# Side-chain changes in an antibody against a gammaproteobacterial secreted protein

The target was a secreted protein from Gammaproteobacteria: MHKLFLLKSIAILLVFSPQSYAHFPLMNCYYEEANVTCQAGYSDGSSAIDYVVKMYDYEDNLIAKATTDKASKATFSHPNQDFYLIFDAGHESPVEVDIVEIKKR

The starting antibody Fv, with heavy (HC) and light (LC) chains each numbered sequentially: VH: EVQLVESGAEVKKPGSSVKVSCKASGYTFNNYASHWVRQAPGQGLEWMGGIIPIYGRAYYAQKFQGRVTITADESTSTAYMELSSLRSEDTAVYYCARAVGLYKGIYDVWGQGTTVTVSS VL: QSALTQPASVSGSLGQSVTISCTGTSSDIRYGLTVSWYQQHPGKAPNLMIYENYRASGVSNRFSGSKSGNTASLTISGLQAEDEADYYCSSRAGFYRYVFGGGTKLTVL

Predicted structure:
Amino acid sequence: MHKLFLLKSIAILLVFSPQSYAHFPLMNCYYEEANVTCQAGYSDGSSAIDYVVKMYDYEDNLIAKATTDKASKATFSHPNQDFYLIFDAGHESPVEVDIVEIKKR
Amino acid sequence: EVQLVESGAEVKKPGSSVKVSCKASGYTFNNYASHWVRQAPGQGLEWMGGIIPIYGRAYYAQKFQGRVTITADESTSTAYMELSSLRSEDTAVYYCARAVGLYKGIYDVWGQGTTVTVSS
Amino acid sequence: QSALTQPASVSGSLGQSVTISCTGTSSDIRYGLTVSWYQQHPGKAPNLMIYENYRASGVSNRFSGSKSGNTASLTISGLQAEDEADYYCSSRAGFYRYVFGGGTKLTVL
Repeated sequence: MHKLFLLKSIAILLVFSPQSYAHFPLMNCYYEEANVTCQAGYSDGSSAIDYVVKMYDYEDNLIAKATTDKASKATFSHPNQDFYLIFDAGHESPVEVDIVEIKKR
Repeated sequence: EVQLVESGAEVKKPGSSVKVSCKASGYTFNNYASHWVRQAPGQGLEWMGGIIPIYGRAYYAQKFQGRVTITADESTSTAYMELSSLRSEDTAVYYCARAVGLYKGIYDVWGQGTTVTVSS
Repeated sequence: QSALTQPASVSGSLGQSVTISCTGTSSDIRYGLTVSWYQQHPGKAPNLMIYENYRASGVSNRFSGSKSGNTASLTISGLQAEDEADYYCSSRAGFYRYVFGGGTKLTVL
């Protein structure tokens, strides 16, 4: 929700500043019944399709991964431990979402 | 003015515990992580752990896992660090610090330090 | 827990420049070397000087930070007597893991 508002604000800035480009990766994760669903994307509203989202434990070990679909969503089974999620678009700093940021939709 | 004010010096015996407080003022306490860093006499800075008060998420350096507990009281804007099973090598100055950027660990405001002396 | 290597001491003459290095070992591409630098005078708390190669508010432009590969550098130009202090780099080493370098004592000759 907060990130969607920022996306609109950045898009407005692009219209008023032709030399400025606001294109950085974003991800919002939420609980959906028994699952963790992450919607990846970019600040300009473009999609992140066919990207691998990775789930790590607090020892920084990879414990799961899922690929974003045509709706830019990756879905994980709810793990029985603390975790964080990484969306790495490859040319920017990775997006990090910790378990404590995840709320019901 | 942004400030962190720590509790006073402590003299402790081996095997006991110490709890250091860090009262914040001049900023929205919940919006920043609070970290704890110690410095033994003549030694460098050593990160101990931190807490994100709005989430209640505490985290610890592996070296201190099981001996340190970091908490926050949002109503008083105060962070606490408790170190148990004290040994002589725990003699140090203990600093609290405000971390800018929720996960970045950039410490822009520091407490004055609390000297804890562990002796027989 | 120090994963950051600093020289134990450096020295320079009044008015000259010195550079203090901070070398990390990157074991994870997500946590590449990005450091902050702290100055500490005897008996005082550390003070933030540089973060992500930007100067902290109120810090003299004689202080600058840079990075090349796994080495970050703090450069102090126009050395003054008051610059004599201990300097620490700090970095994020994992999601909830943070480290300081061992510290560098700067002596102004």

All structures and binding outcomes here were predicted by a computer model, not measured.

## Round 1: HC tyrosine 55 to asparagine

HC Tyr55, in CDR-H2, rested against target Val100 and Glu101. Changing it to asparagine was predicted to be harmful, and the starting design remained the running best. Asn55 reached only Val100, suggesting that a small amide could not cover this helical patch as a ring did.

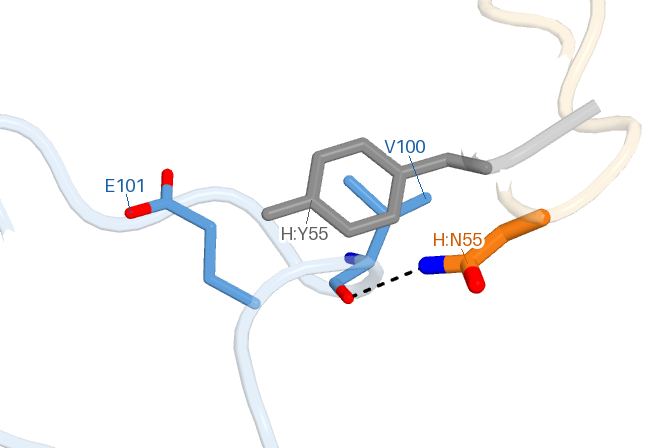
HC tyrosine 55 (gray) to asparagine (orange), with target Val100 and Glu101 (blue). The close-ups each come from a single predicted structure, whose polar contacts are dashed; the text follows the consensus of the predictions, so the two can differ.

## Round 2: HC tyrosine 55 to histidine, LC phenylalanine 95 to leucine

HC Tyr55 was changed along with LC Phe95 of CDR-L3, which lay against target Tyr84, Glu96 and Asp98 and made a backbone hydrogen bond to Asp60. The calculation strongly disfavored the pair. No reliable binding pose emerged, perhaps because two contact residues shrank at once.

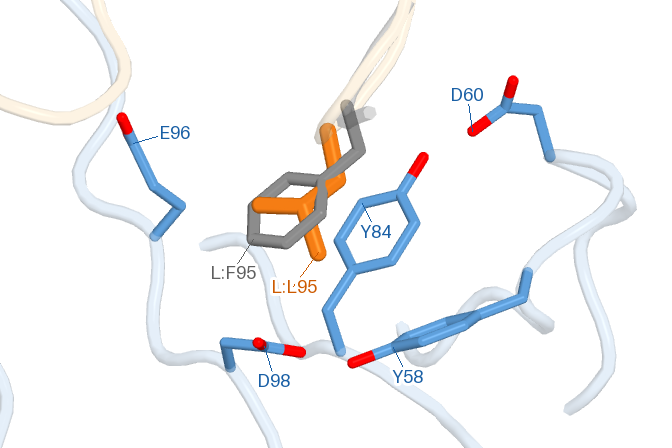
LC phenylalanine 95 to leucine, with target Tyr84, Glu96 and Asp98.

## Round 3: HC arginine 57 to lysine

In CDR-H2, HC Arg57 touched target Tyr58 and Val100 and formed a salt bridge with Asp82. Lysine was predicted to be helpful and entered the running best. It kept only the Tyr58 contact, while HC Tyr103 gained one with target Asp98. The slimmer positive side chain may have let neighboring loops settle better, outweighing the lost salt bridge.

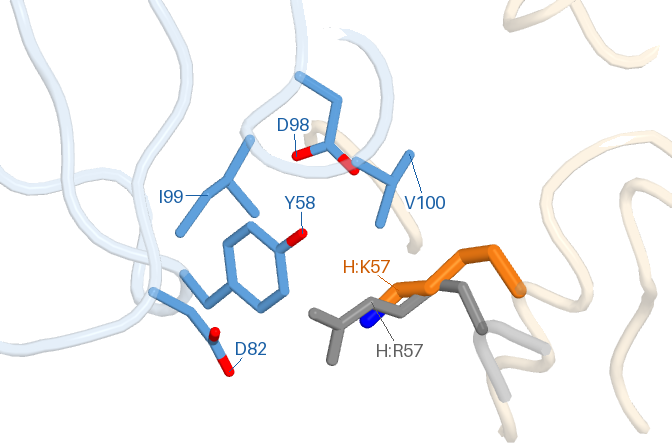
HC arginine 57 to lysine, with target Tyr58, Asp82 and Val100.

## Round 4: HC lysine 57 to arginine, LC arginine 97 to threonine

HC Lys57 leaned on target Tyr58, and LC Arg97 of CDR-L3 paired with target Asp60. Together the changes were predicted to be very harmful. Arg57 recovered its former contacts, but Thr97 found no lasting partner and the antibody shifted. The setback exceeded the earlier gap between arginine and lysine, so losing the Asp60 salt bridge probably added to it.

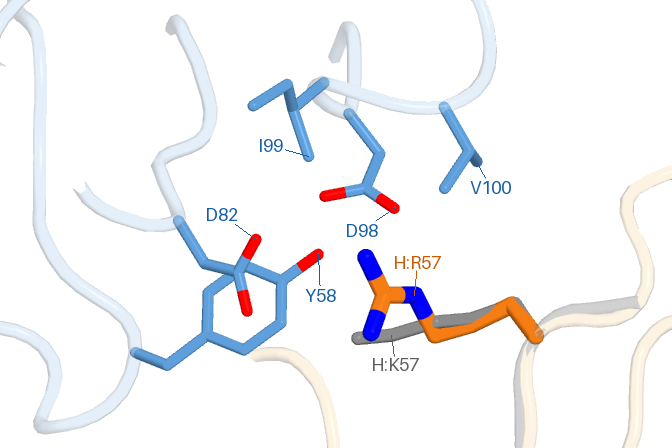
HC lysine 57 to arginine, with target Tyr58, Asp82 and Val100.

## Round 5: HC lysine 57 to tyrosine, HC leucine 102 to histidine

HC Lys57 met target Tyr58, whereas HC Leu102 of CDR-H3 only grazed target Glu101. This combination was heavily disfavored. In an altered pose, Tyr57 touched target Val100 and His102 reached target Ile10. LC Arg30 gained a salt bridge to target Asp60 and LC Phe95 a contact with target Tyr58, apparently too little to offset the rearrangement.

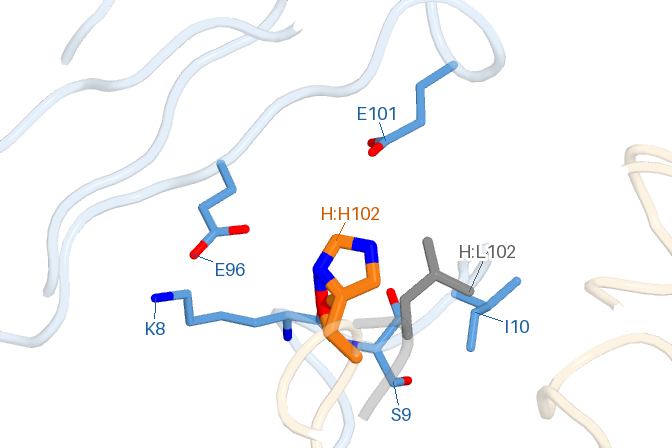
HC leucine 102 to histidine, with target Ile10 and Glu101.

## Round 6: HC lysine 57 to tyrosine, LC tyrosine 96 to histidine

Both old residues contacted target Tyr58, and LC Tyr96 of CDR-L3 also packed against and hydrogen-bonded to target Asp98. Replacing them was predicted to be highly harmful. The model could not place the antibody with confidence. Disturbing two neighbors of Tyr58 may have been responsible, though their effects could not be separated.

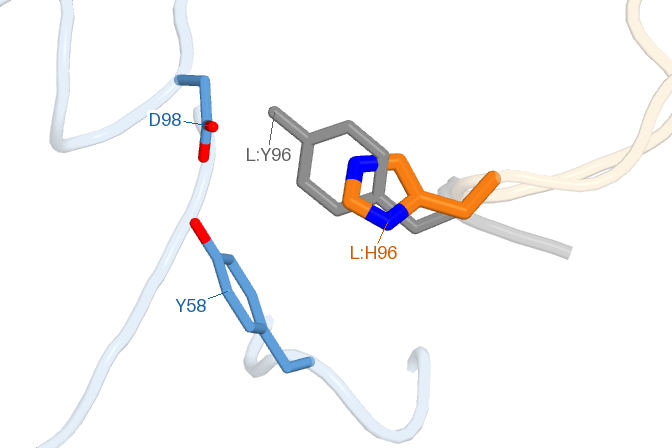
LC tyrosine 96 to histidine, with target Tyr58 and Asp98.

## Round 7: LC phenylalanine 95 to tyrosine

This change added a hydroxyl to the LC ring lying among target Tyr84, Glu96 and Asp98. The calculation disfavored it by a wide margin and gave no dependable pose. The site may have lacked room for the extra oxygen, or a partner to repay the cost of burying it.

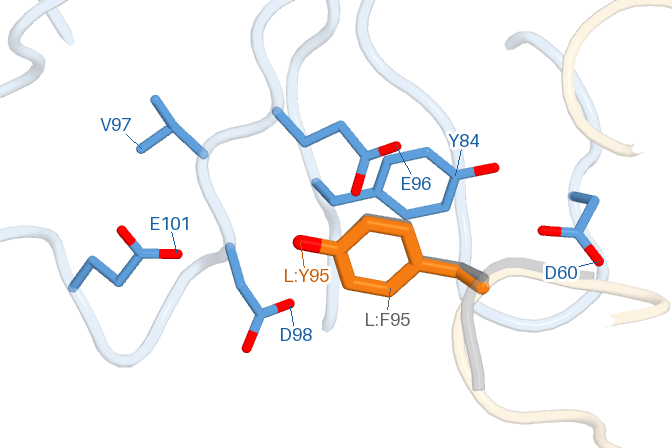
LC phenylalanine 95 to tyrosine, with target Tyr84, Glu96 and Asp98.

## Round 8: LC phenylalanine 95 to methionine

A flexible, nonpolar chain replaced the same ring beside target Tyr84, Glu96 and Asp98. It was predicted to be very harmful. Met95 kept the backbone bond to target Asp60 and touched Tyr58, Tyr84 and Asp98, but not Glu96. LC Arg30 gained a salt bridge to Asp60, yet the ring's flat shape seemed to matter more.

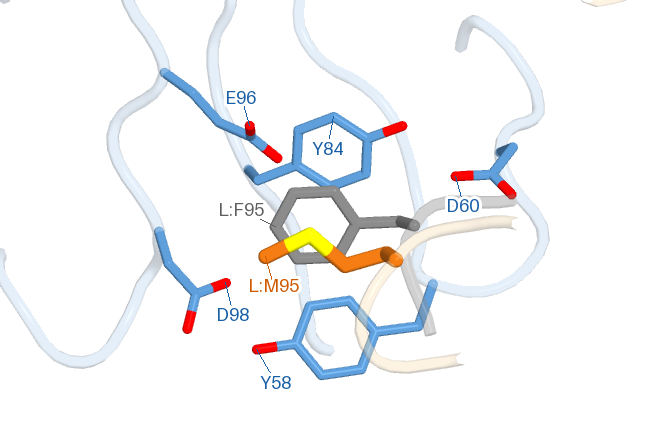
LC phenylalanine 95 to methionine, with target Tyr58, Tyr84, Glu96 and Asp98.

## Round 9: HC serine 34 to isoleucine, LC tyrosine 31 to phenylalanine

HC Ser34 of CDR-H1 had no stable contact with the target, while LC Tyr31 of CDR-L1 hydrogen-bonded to target Tyr84. The calculation favored the pair, and both joined the running best. The pose moved, with Phe31 against target Asp60 and LC Arg30 newly against target Ile86. Ile34 made no lasting contact either. Losing the hydroxyl may have freed CDR-L1 to repack, or isoleucine may have acted from within the antibody.

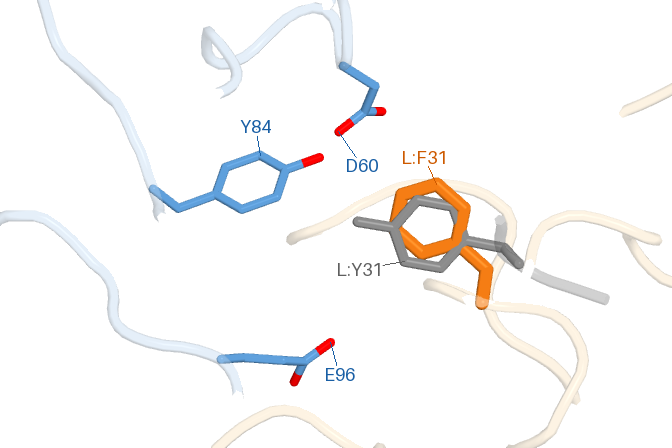
LC tyrosine 31 to phenylalanine, with target Asp60 and Tyr84.

## Round 10: HC tyrosine 103 to glutamate, LC glycine 94 to aspartate

HC Tyr103 of CDR-H3 spanned target Glu96, Asp98 and Glu101, hydrogen-bonding to the last, and LC Gly94 of CDR-L3 brushed target Asp60. These changes were strongly disfavored, leaving no trustworthy pose. Both brought negative charge toward acidic residues, making repulsion a likely cause.

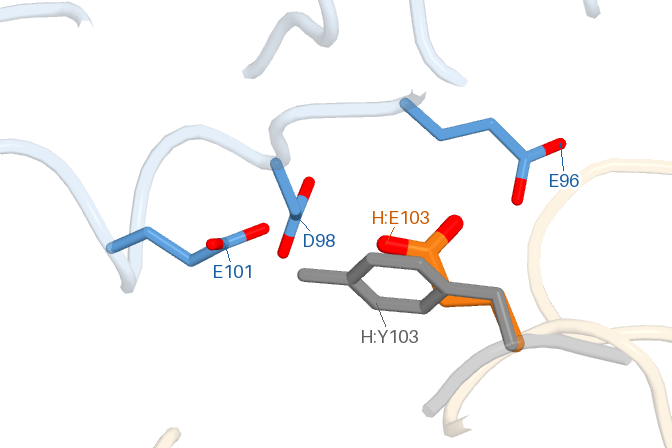
HC tyrosine 103 to glutamate, with target Glu96, Asp98 and Glu101.

## Round 11: HC lysine 57 to tyrosine

In the running best, HC Lys57 now touched both target Tyr58 and Val100. Tyrosine on its own was predicted to be very harmful. It retained only Val100, suggesting that a rigid, neutral ring fitted less well than a flexible, positive chain. It may therefore have contributed to the results of rounds 5 and 6.

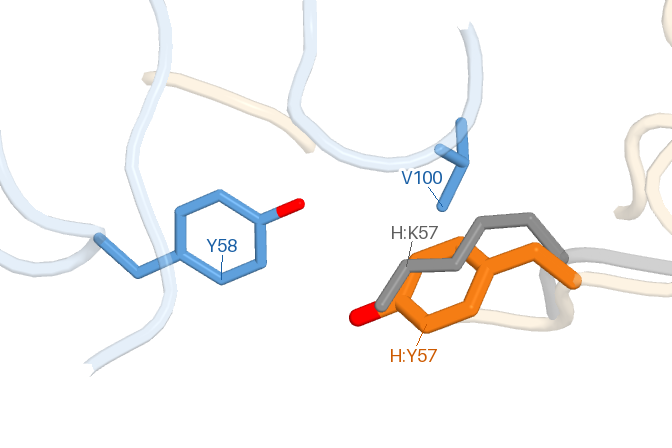
HC lysine 57 to tyrosine, with target Tyr58 and Val100.

## Round 12: HC lysine 57 to leucine, LC glycine 94 to tyrosine

HC Lys57 lay along target Tyr58 and Val100, and LC Gly94 sat at the edge of target Asp60. The calculation sharply disfavored this pair, and the pose was uncertain. Leucine removed a charge, while tyrosine may have crowded CDR-L3; either could have been responsible.

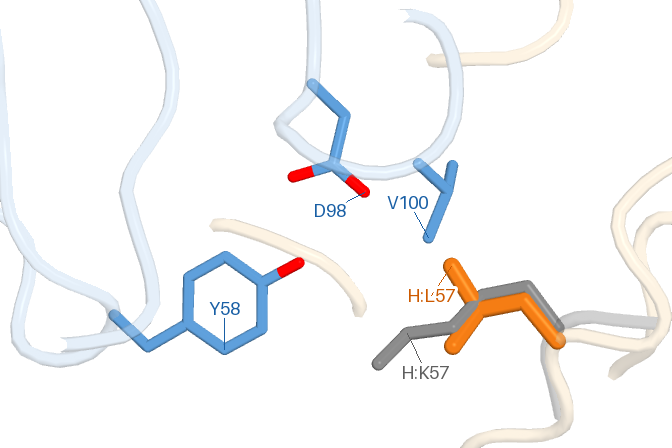
HC lysine 57 to leucine, with target Tyr58 and Val100.

## Round 13: LC isoleucine 29 to lysine, LC arginine 92 to histidine

LC Ile29 of CDR-L1 contacted target Pro94, and LC Arg92 of CDR-L3 formed a salt bridge with target Glu96. Changing both was predicted to be severely harmful. No convincing complex resulted. Histidine, shorter and mostly neutral, probably could not sustain the bridge, and lysine may have suited the nonpolar proline poorly.

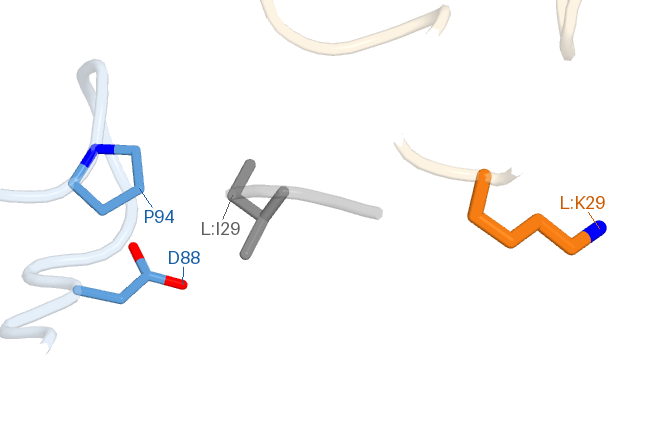
LC isoleucine 29 to lysine, with target Asp88 and Pro94.

## Round 14: LC isoleucine 29 to threonine, LC tyrosine 54 to asparagine

LC Ile29 rested on target Pro94, while LC Tyr54 of CDR-L2 had no consistent target partner. The changes were predicted to be helpful, and both were carried into the running best. Thr29 only skimmed target Asp88 and Pro94, and Asn54 remained unengaged. These contacts did not explain the gain.

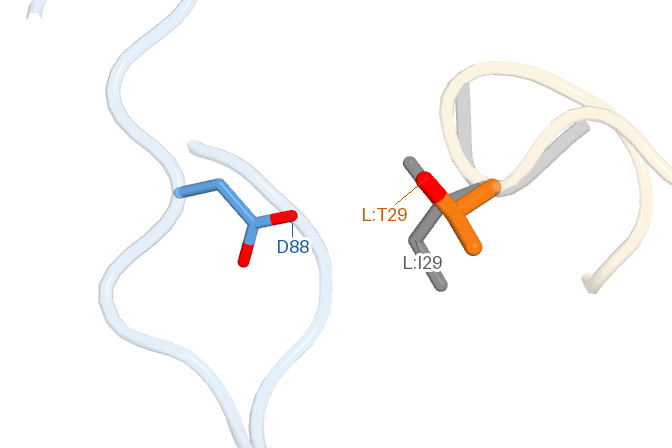
LC isoleucine 29 to threonine, with target Asp88.

## Round 15: HC tyrosine 55 to phenylalanine, LC phenylalanine 31 to tyrosine

HC Tyr55 covered target Val100 and Glu101, and LC Phe31 lay against target Asp60. The calculation disfavored the exchange. Phe55 kept both contacts, Tyr31 regained its hydrogen bond to target Tyr84, and HC Lys57 gained one to target Tyr58. However, HC Tyr103 lost its bond to the target Asp98 backbone and its packing against Glu101, and LC Arg30 left target Ile86. Those indirect losses may have outweighed the new bonds.

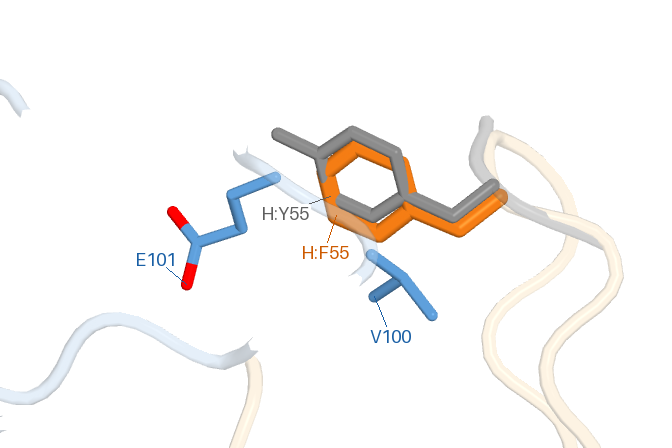
HC tyrosine 55 to phenylalanine, with target Val100 and Glu101.

## Round 16: HC tyrosine 55 to valine, HC aspartate 108 to serine

HC Tyr55, on target Val100 and Glu101, was changed with HC Asp108 of CDR-H3, which made no persistent target contact. The pair was predicted to be very harmful. Val55 reached only Val100, and LC Arg97 lost its salt bridge to target Asp60. Shorter reach probably mattered, as with asparagine, although Ser108 could have altered its loop.

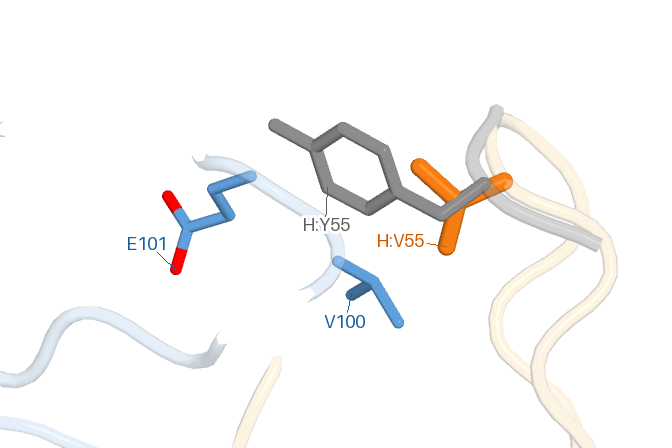
HC tyrosine 55 to valine, with target Val100 and Glu101.

## Round 17: LC phenylalanine 95 to methionine

In the updated running best, LC Phe95 still sat among target Tyr84, Glu96 and Asp98. Methionine was strongly disfavored. It preserved the other contacts but again missed Glu96, and HC Tyr103 lost its bond to the target Asp98 backbone. The same result in two backgrounds suggested a preference for the phenyl ring.

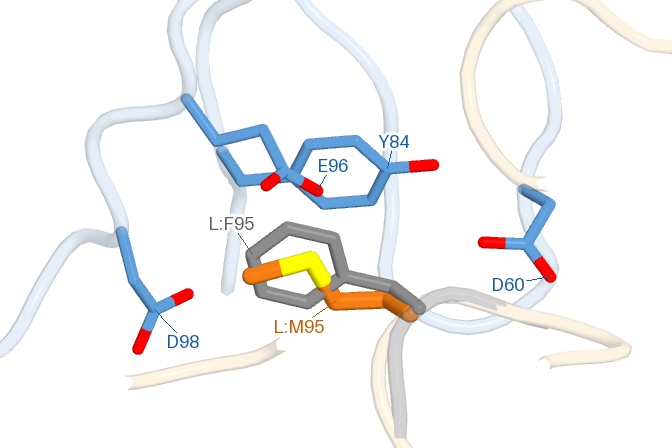
LC phenylalanine 95 to methionine, with target Tyr84, Glu96 and Asp98.

## What the predictions favored

The best design overall came from round 14: VH: EVQLVESGAEVKKPGSSVKVSCKASGYTFNNYAIHWVRQAPGQGLEWMGGIIPIYGKAYYAQKFQGRVTITADESTSTAYMELSSLRSEDTAVYYCARAVGLYKGIYDVWGQGTTVTVSS VL: QSALTQPASVSGSLGQSVTISCTGTSSDTRFGLTVSWYQQHPGKAPNLMIYENNRASGVSNRFSGSKSGNTASLTISGLQAEDEADYYCSSRAGFYRYVFGGGTKLTVL

It carried HC serine 34 to isoleucine and arginine 57 to lysine, plus LC isoleucine 29 to threonine, tyrosine 31 to phenylalanine and tyrosine 54 to asparagine. The calculation greatly favored it over the start and modelled its interface confidently.

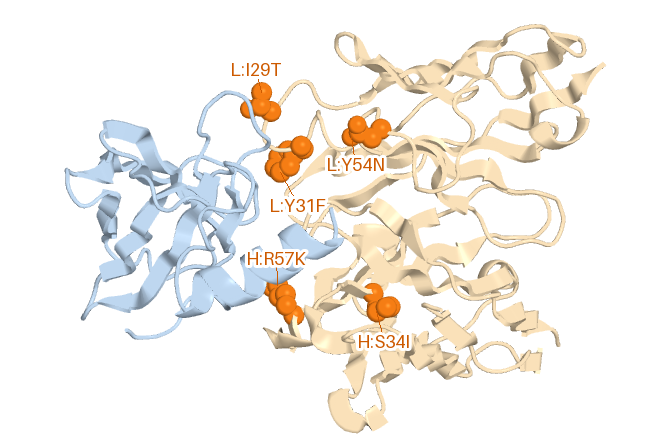
The final complex, with the target pale blue, the antibody pale orange and side chains differing from the start as orange spheres.

The predictions favored aromatic rings and positive charges against this acidic surface. CDR-L3 supplied both: LC Phe95 against target Tyr84, Glu96 and Asp98, LC Tyr96 against target Tyr58 and Asp98, and LC Arg92 and Arg97 bridging to target Glu96 and Asp60, respectively. Nearby, LC Arg30 hydrogen-bonded to target Tyr84 and the Asp60 backbone, with LC Phe31 resting on Asp60. On the HC, the preferred set was a ring at 55 spanning target Val100 and Glu101, lysine at 57, and a hydrogen-bonding tyrosine at 103.

Single changes argued against tyrosine or methionine at LC 95, tyrosine or arginine at HC 57, and asparagine at HC 55. Paired changes suggested, less certainly, avoiding the loss of either CDR-L3 arginine, bulk at LC Gly94, and acidic side chains facing the target's carboxylates.